Engineer: The target is a RidA family protein from Candidatus Marsarchaeota group 2: MGQGWGVRRVLLSVESLLSSCLVGGSRNTLRRQVGGDSKYEVEFGYSRAVRVGSIVLVAATSGSDQPEPELAPDTYAQAKRAIQKINEALESLGFGLDDVVRLRVFAKRELGLEDFKRAYREFFADIRPALSLVYVSGFPSDKTILEIEAEALKDG

The starting design is an 86-residue minibinder: DKEVLARVRIRIDDNGRGVVTIEDNRGNRDIYQNLDDEQARRMVDALREQEDQLRRTGFEIEFFDPDDDGRVLAELRYVRDRRRRQ

Predicted structure:
Amino acid sequence: MGQGWGVRRVLLSVESLLSSCLVGGSRNTLRRQVGGDSKYEVEFGYSRAVRVGSIVLVAATSGSDQPEPELAPDTYAQAKRAIQKINEALESLGFGLDDVVRLRVFAKRELGLEDFKRAYREFFADIRPALSLVYVSGFPSDKTILEIEAEALKDG
Amino acid sequence: DKEVLARVRIRIDDNGRGVVTIEDNRGNRDIYQNLDDEQARRMVDALREQEDQLRRTGFEIEFFDPDDDGRVLAELRYVRDRRRRQ
Repeated sequence: MGQGWGVRRVLLSVESLLSSCLVGGSRNTLRRQVGGDSKYEVEFGYSRAVRVGSIVLVAATSGSDQPEPELAPDTYAQAKRAIQKINEALESLGFGLDDVVRLRVFAKRELGLEDFKRAYREFFADIRPALSLVYVSGFPSDKTILEIEAEALKDG
Repeated sequence: DKEVLARVRIRIDDNGRGVVTIEDNRGNRDIYQNLDDEQARRMVDALREQEDQLRRTGFEIEFFDPDDDGRVLAELRYVRDRRRRQ
């Protein structure tokens, strides 16, 4: 717990030092990438989310990658957890669920549509992003019922 | 045999422009692109000049200067002995 915060504080200090070197230079761009909880991020070389300017793209996120060994097996639990993880990534990049304009849900045929709708509406009933739900043959983990990817945009 | 907790790398890309990557071991990265030569040089100098202050963070530091491969201008790593991870 404290060690993760310590490393991040050091990086902020280094970032502050280096950012002072940008004054008067050419046009620079900042790309920010945040990690999630999957070991595959390092193995494949991808991020939970990437921000460039006013846009955040969040990779397909499951609710079955829990820090604890016991799974959240049903549709409602997995959908809710996936959306919570998406929100965490957005918040770390200065965004929130209110900024989400597109969601894509990849789901197994076994998806309980009413349970998904219940979980989805707890977060998005008033936000009403563009939504696609598509059935797929499966995921790397047999326990995963769905994954959700998101696109968020701020007008400035 | 050491775990890399965080890394700062200053390099030149294929277009001859400076790139700075600041990353931790949790997949978080900040990437500054399209740096000109003066900006990149100032950042290398800033890291070298501030080395003692950076070491006061409580983490062990490995600092790498440029070598003959020509693309990496400087790299700083915050590290920990793997045996102490428990």

How does it sit?

Analyst: The binder's third strand pairs, backbone to backbone, with the target strand around Thr29 to Gln33. Its sheet and first helix cradle a target helix bearing Val7, Val10, Leu11, Val14, Leu17, Leu18 and Leu22. All structures and outcomes here are computed predictions, not laboratory measurements.

Engineer: The first round is Q33E+L47Y. Binder Gln33 hydrogen-bonds to target Thr29, and binder Leu47 rests against target Leu18. Does it bind better?

Analyst: No, predicted binding is worse. No reliable placement emerges, so the cause is unclear, though tyrosine may crowd the helix contact. The starting design remains the reference.

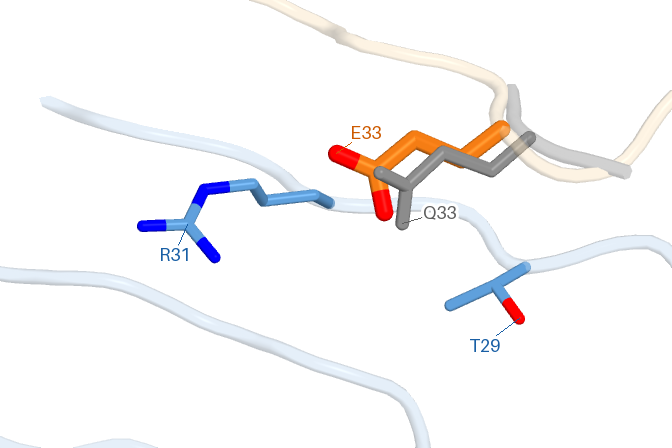
Q33E near target Thr29 and Arg31, with the old side chain gray, the new one orange and target residues blue. Here and below, any dashes link polar atoms that lie close in one sampled model; the description keeps to bonds found in a majority of the models.

Engineer: Next is D30E+N34F. Binder Asp30 forms a salt bridge with target Arg32 near target Glu15, and binder Asn34's backbone bonds to target Asn28. What happens to affinity?

Analyst: Predicted affinity falls sharply, and the binder's position becomes uncertain. A longer acid or a bulky loop residue could disturb the strand pairing. Neither is kept.

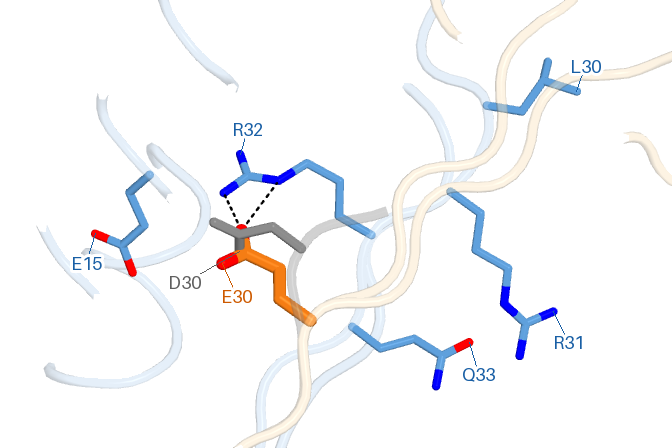
D30E with target Glu15 and Leu30 through Gln33.

Engineer: Suppose Q33S+R42E were introduced. Binder Gln33 bonds to target Thr29, while binder Arg42 bonds to the backbone of target Cys21 and Val23.

Analyst: Binding would likely improve, making this the reference. Serine keeps the backbone bond to target Thr29, glutamate still touches target Cys21, and binder Leu35 gains target Asn28. The old side-chain bonds appear dispensable, but the contacts don't clearly explain the gain.

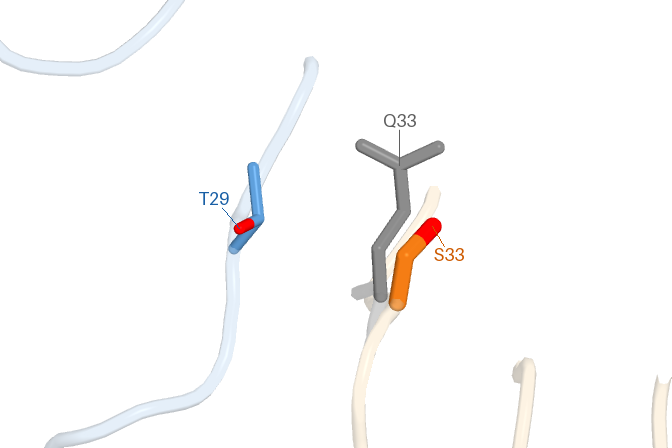
Q33S beside target Thr29.

Engineer: Does Q50N+T57L help? Binder Gln50 lies against target Leu17, and binder Thr57 against target Val10.

Analyst: Yes, predicted binding is better, and both edits carry forward. Asparagine retains target Leu17, while leucine only grazes target Arg9. Binder Phe59 leaves target Gly6 and Val7 and, along with binder Leu76, reaches target Val14. Burying that valine may be the benefit.

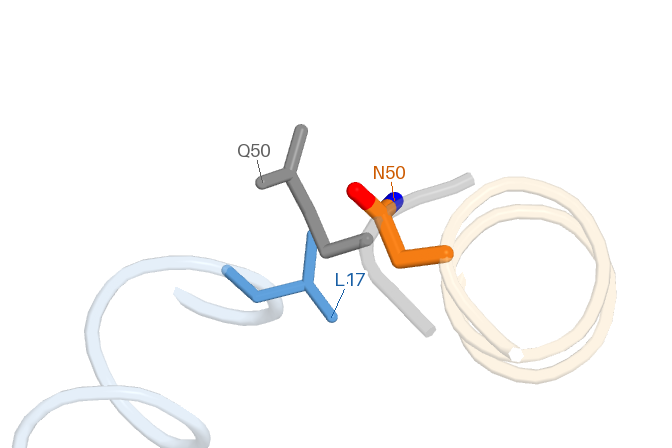
Q50N beside target Leu17.

Engineer: What happens to affinity with N28K+F59M? Binder Asn28 bonds to target Gly35's backbone, and binder Phe59 covers target Val10 and Val14.

Analyst: It is predicted to drop steeply, with no dependable docking. Lysine may not replace the short amide's bond, and flexible methionine may cover the valines less well than a ring. The reference stands.

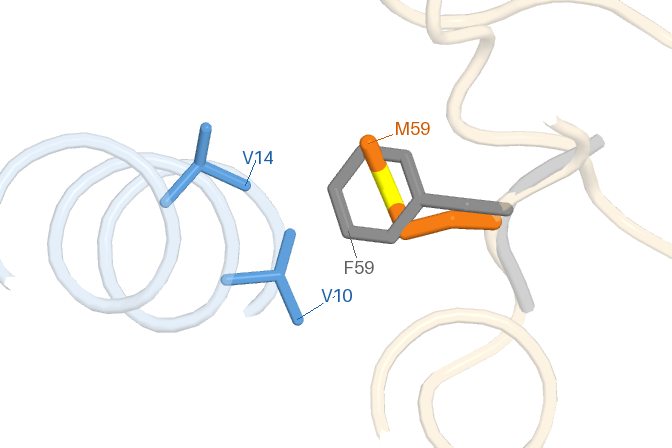
F59M with target Val10 and Val14, the variant overlaid on the earlier design's pose.

Engineer: Suppose we introduce S33Q+L35P. Binder Ser33 pairs with target Thr29, and binder Leu35 touches target Leu22 and Asn28.

Analyst: Binding would probably weaken greatly, so both are dropped. Glutamine keeps the backbone bond, but proline meets target Arg27 instead of leucine's partners, and binder Val8 loses target Val14. Proline may distort the loop, although glutamine's return could also matter.

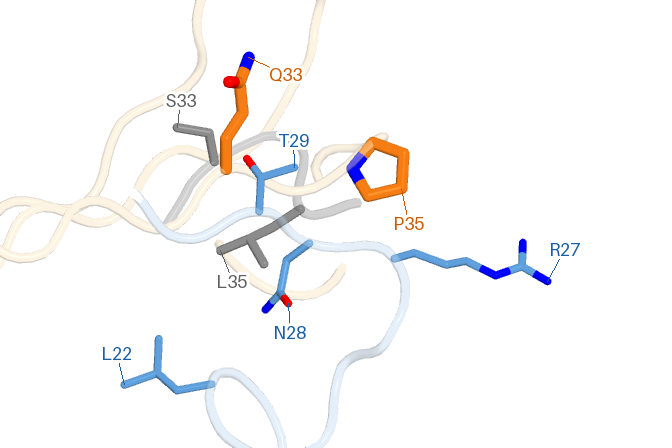
S33Q+L35P with target Leu22, Arg27, Asn28 and Thr29.

Engineer: Is binding better with I31N+F59V? Binder Ile31 pairs with and leans against target Arg31, and binder Phe59 spans target Val10 and Val14.

Analyst: No, it is predicted to be far worse. Asparagine keeps only the backbone bond, and valine reaches only target Val10. Both give up nonpolar contact, and asparagine generally suits strands less than isoleucine. The reference is unchanged.

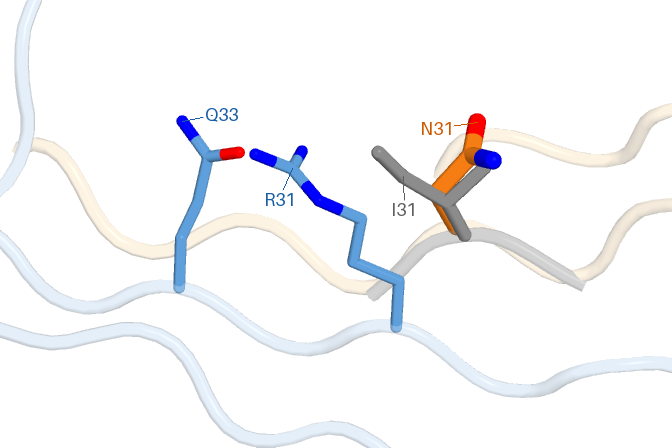
I31N near target Arg31 and Gln33.

Engineer: What does D24Q+N28R do to affinity? Binder Asp24 just brushes target Val7, and binder Asn28 bonds to target Gly35.

Analyst: Modelled affinity falls a long way, and neither stays. Glutamine meets target Leu11, but arginine finds no stable partner. The binder shifts, and its Arg29 trades the backbone bond with target Gln33 for a salt bridge to target Glu15. As with lysine, a long positive side chain at binder position 28 may unfasten that end of the strand.

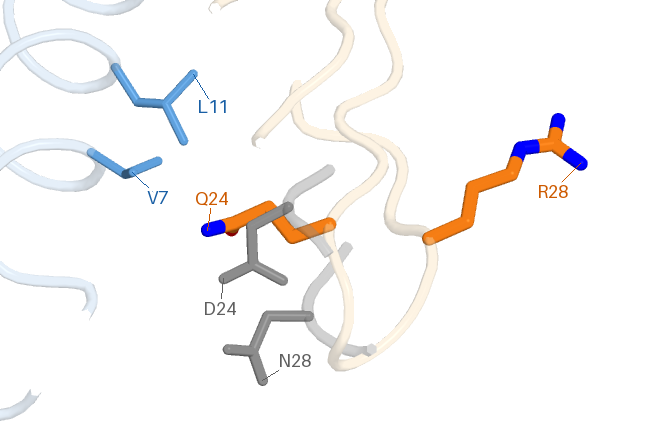
D24Q+N28R with target Val7 and Leu11, the old binder overlaid on the new pose.

Engineer: Suppose A6P+V8A were made. Binder Ala6 touches target Leu11, and binder Val8 touches target Val14.

Analyst: Binding would probably be much weaker, so the reference holds. Proline touches target Val7 and Leu11, but alanine hardly reaches target Val14, and binder Leu5 loses target Val7. Proline lacks a backbone NH and may upset the strand, while alanine may leave a gap.

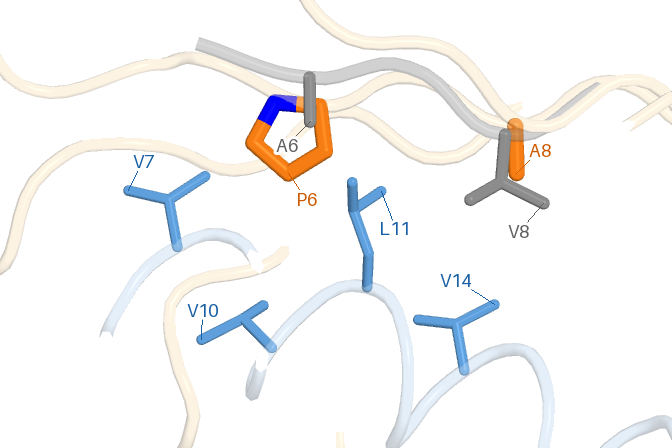
A6P+V8A with target Val7, Val10, Leu11 and Val14.

Engineer: Does Y32A+M43N bind better? Binder Tyr32 bonds to target Glu15 and touches target Leu22 and Leu30. Binder Met43 contacts target Leu18, Cys21 and Leu22.

Analyst: No, the prediction is far worse, without a trustworthy bound arrangement. Both edits plausibly hollow out the nonpolar centre of the interface, and both are discarded.

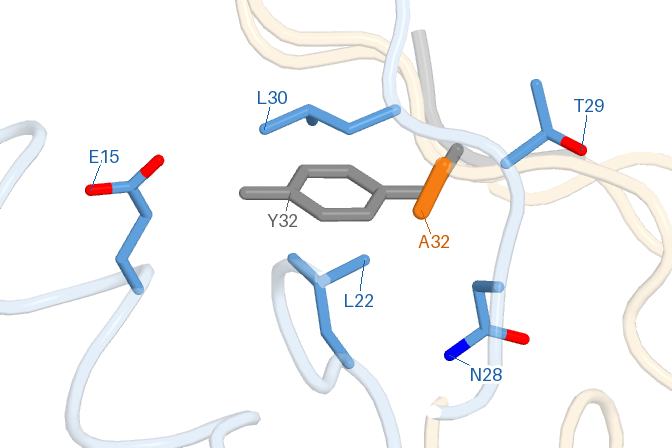
Y32A with target Glu15, Leu22, Asn28, Thr29 and Leu30.

Engineer: What about affinity with Y32F+N50L? Binder Tyr32 has those same partners, and binder Asn50 touches target Leu17.

Analyst: Predicted affinity falls heavily, so neither is adopted. Phenylalanine touches target Leu18 and Leu30 but loses target Leu22 and, lacking a hydroxyl, the bond to target Glu15. Leucine spreads across target Ser13, Val14 and Leu17. Extra nonpolar contact may not repay the lost bond, though leucine could itself be the problem.

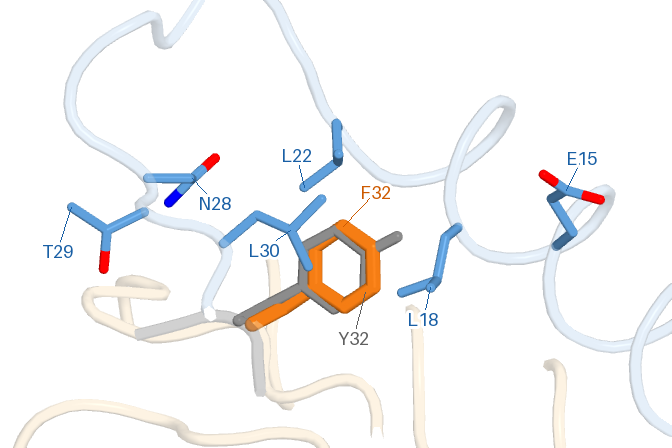
Y32F with target Glu15, Leu18, Leu22, Asn28, Thr29 and Leu30.

Engineer: Suppose A6G+L35V were introduced. Binder Ala6 meets target Leu11, and binder Leu35 meets target Leu22 and Asn28.

Analyst: Binding would likely improve, and this becomes the reference. Glycine scarcely contacts target Leu11, and valine keeps target Leu22. Binder Ile10 now reaches target Leu18, binder Asp30 target Glu15, and binder Tyr32 target Ser19. Smaller side chains may let the sheet settle closer, though neither edit can be credited alone.

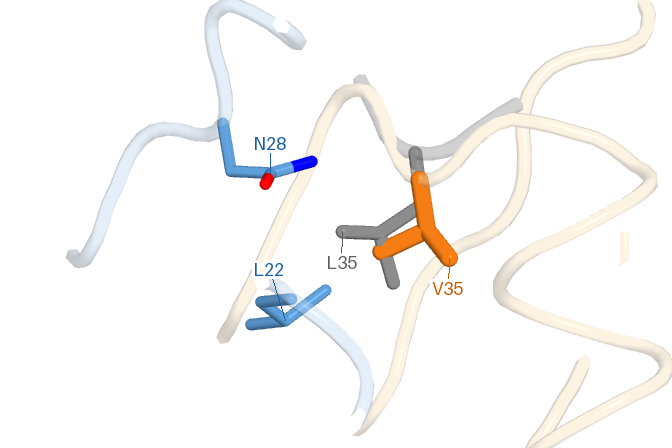
L35V with target Leu22 and Asn28.

Engineer: Does I10M+R29Y improve binding? Binder Ile10 touches target Leu18, and binder Arg29 pairs with and lies along target Gln33.

Analyst: No, computed binding is far worse, and the reference stays. Tyrosine preserves arginine's contacts, whereas methionine makes no lasting contact with the target. Losing target Leu18 is the visible cost, but the tyrosine may contribute too.

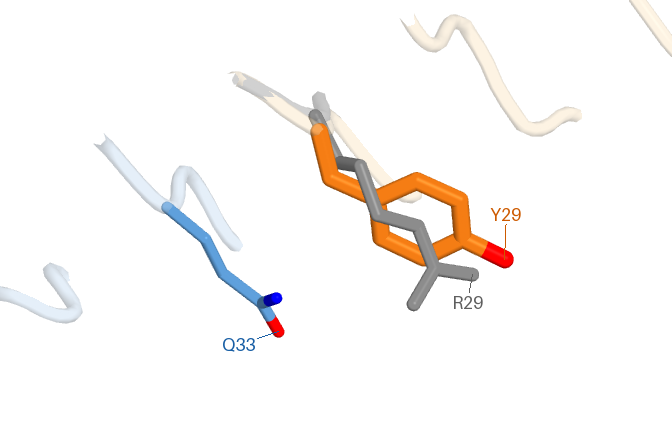
R29Y beside target Gln33.

Engineer: What happens to affinity with Y32S+E42L? Binder Tyr32 engages target Glu15, Ser19, Leu22 and Leu30, and binder Glu42 touches target Cys21.

Analyst: It is predicted to plunge, with no convincing placement, so both are set aside. Serine has a hydroxyl but probably lacks tyrosine's reach and bulk. The leucine's share is unknown.

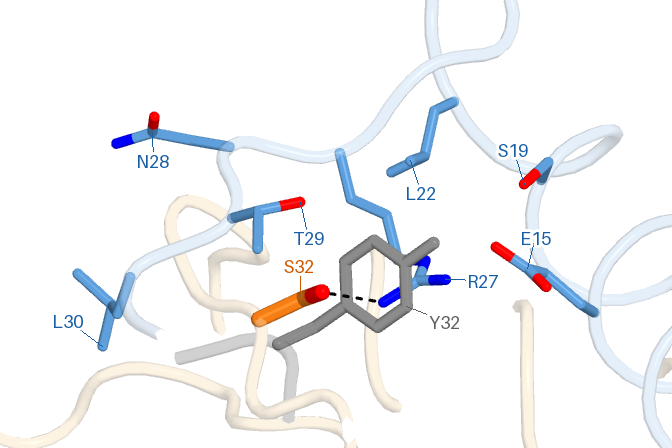
Y32S with target Glu15, Ser19, Leu22 and Arg27 through Leu30.

Engineer: Suppose we make R29H+D30E. Binder Arg29 runs alongside target Gln33. Binder Asp30 bridges to target Arg32 and touches target Glu15 and Leu30.

Analyst: Binding would probably weaken considerably, and neither is retained. Histidine keeps only the backbone bond. Glutamate preserves the salt bridge but loses the snug fit against target Glu15 and Leu30, while still sitting near Glu15's like charge. Binder Tyr32 also loses target Ser19. Both rounds with D30E fare poorly, suggesting that length matters here as well as charge.

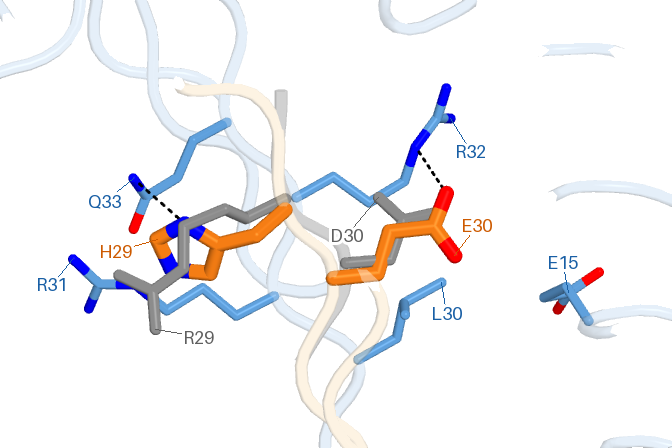
R29H+D30E with target Glu15 and Leu30 through Gln33.

Engineer: Which design is best overall?

Analyst: The one carrying A6G+Q33S+L35V+R42E+Q50N+T57L, which has a confidently modelled interface and is predicted to bind far better than the start: DKEVLGRVRIRIDDNGRGVVTIEDNRGNRDIYSNVDDEQAREMVDALRENEDQLRRLGFEIEFFDPDDDGRVLAELRYVRDRRRRQ

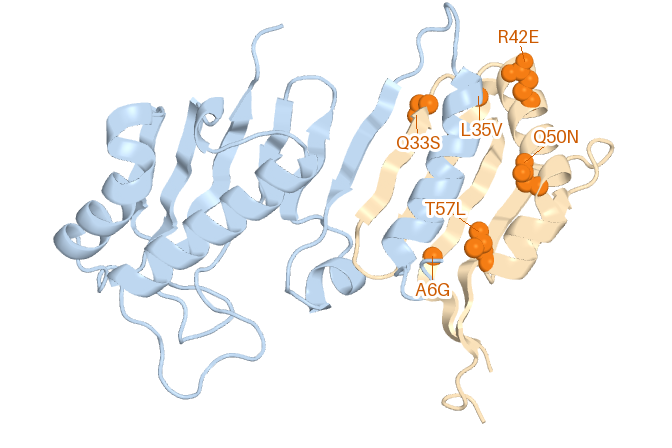
The final complex, with the target pale blue, the binder pale orange and side chains that differ from the start as orange spheres.

Engineer: What does this target want from a binder?

Analyst: The edits all come in pairs, so single-position preferences are inferences. The predictions favor an intact strand pairing through binder positions 29, 31 and 33. Along that strand they favor Asn28 bonding to target Gly35, arginine at 29, a short acid at 30 facing target Arg32, and isoleucine at 31. Binder Tyr32 seems to need both its ring, for the target's leucines, and its hydroxyl, for target Glu15.

Against the target helix, they favor nonpolar binder side chains: Val8, Phe59 and Leu76 around target Val14, and Ile10, Met43 and Leu47 around target Leu18. Smaller residues suit binder positions 6, 33, 35 and 50. They disfavor proline at binder 6 or 35, long positive side chains at 28, glutamate at 30, and replacing Tyr32 or Phe59.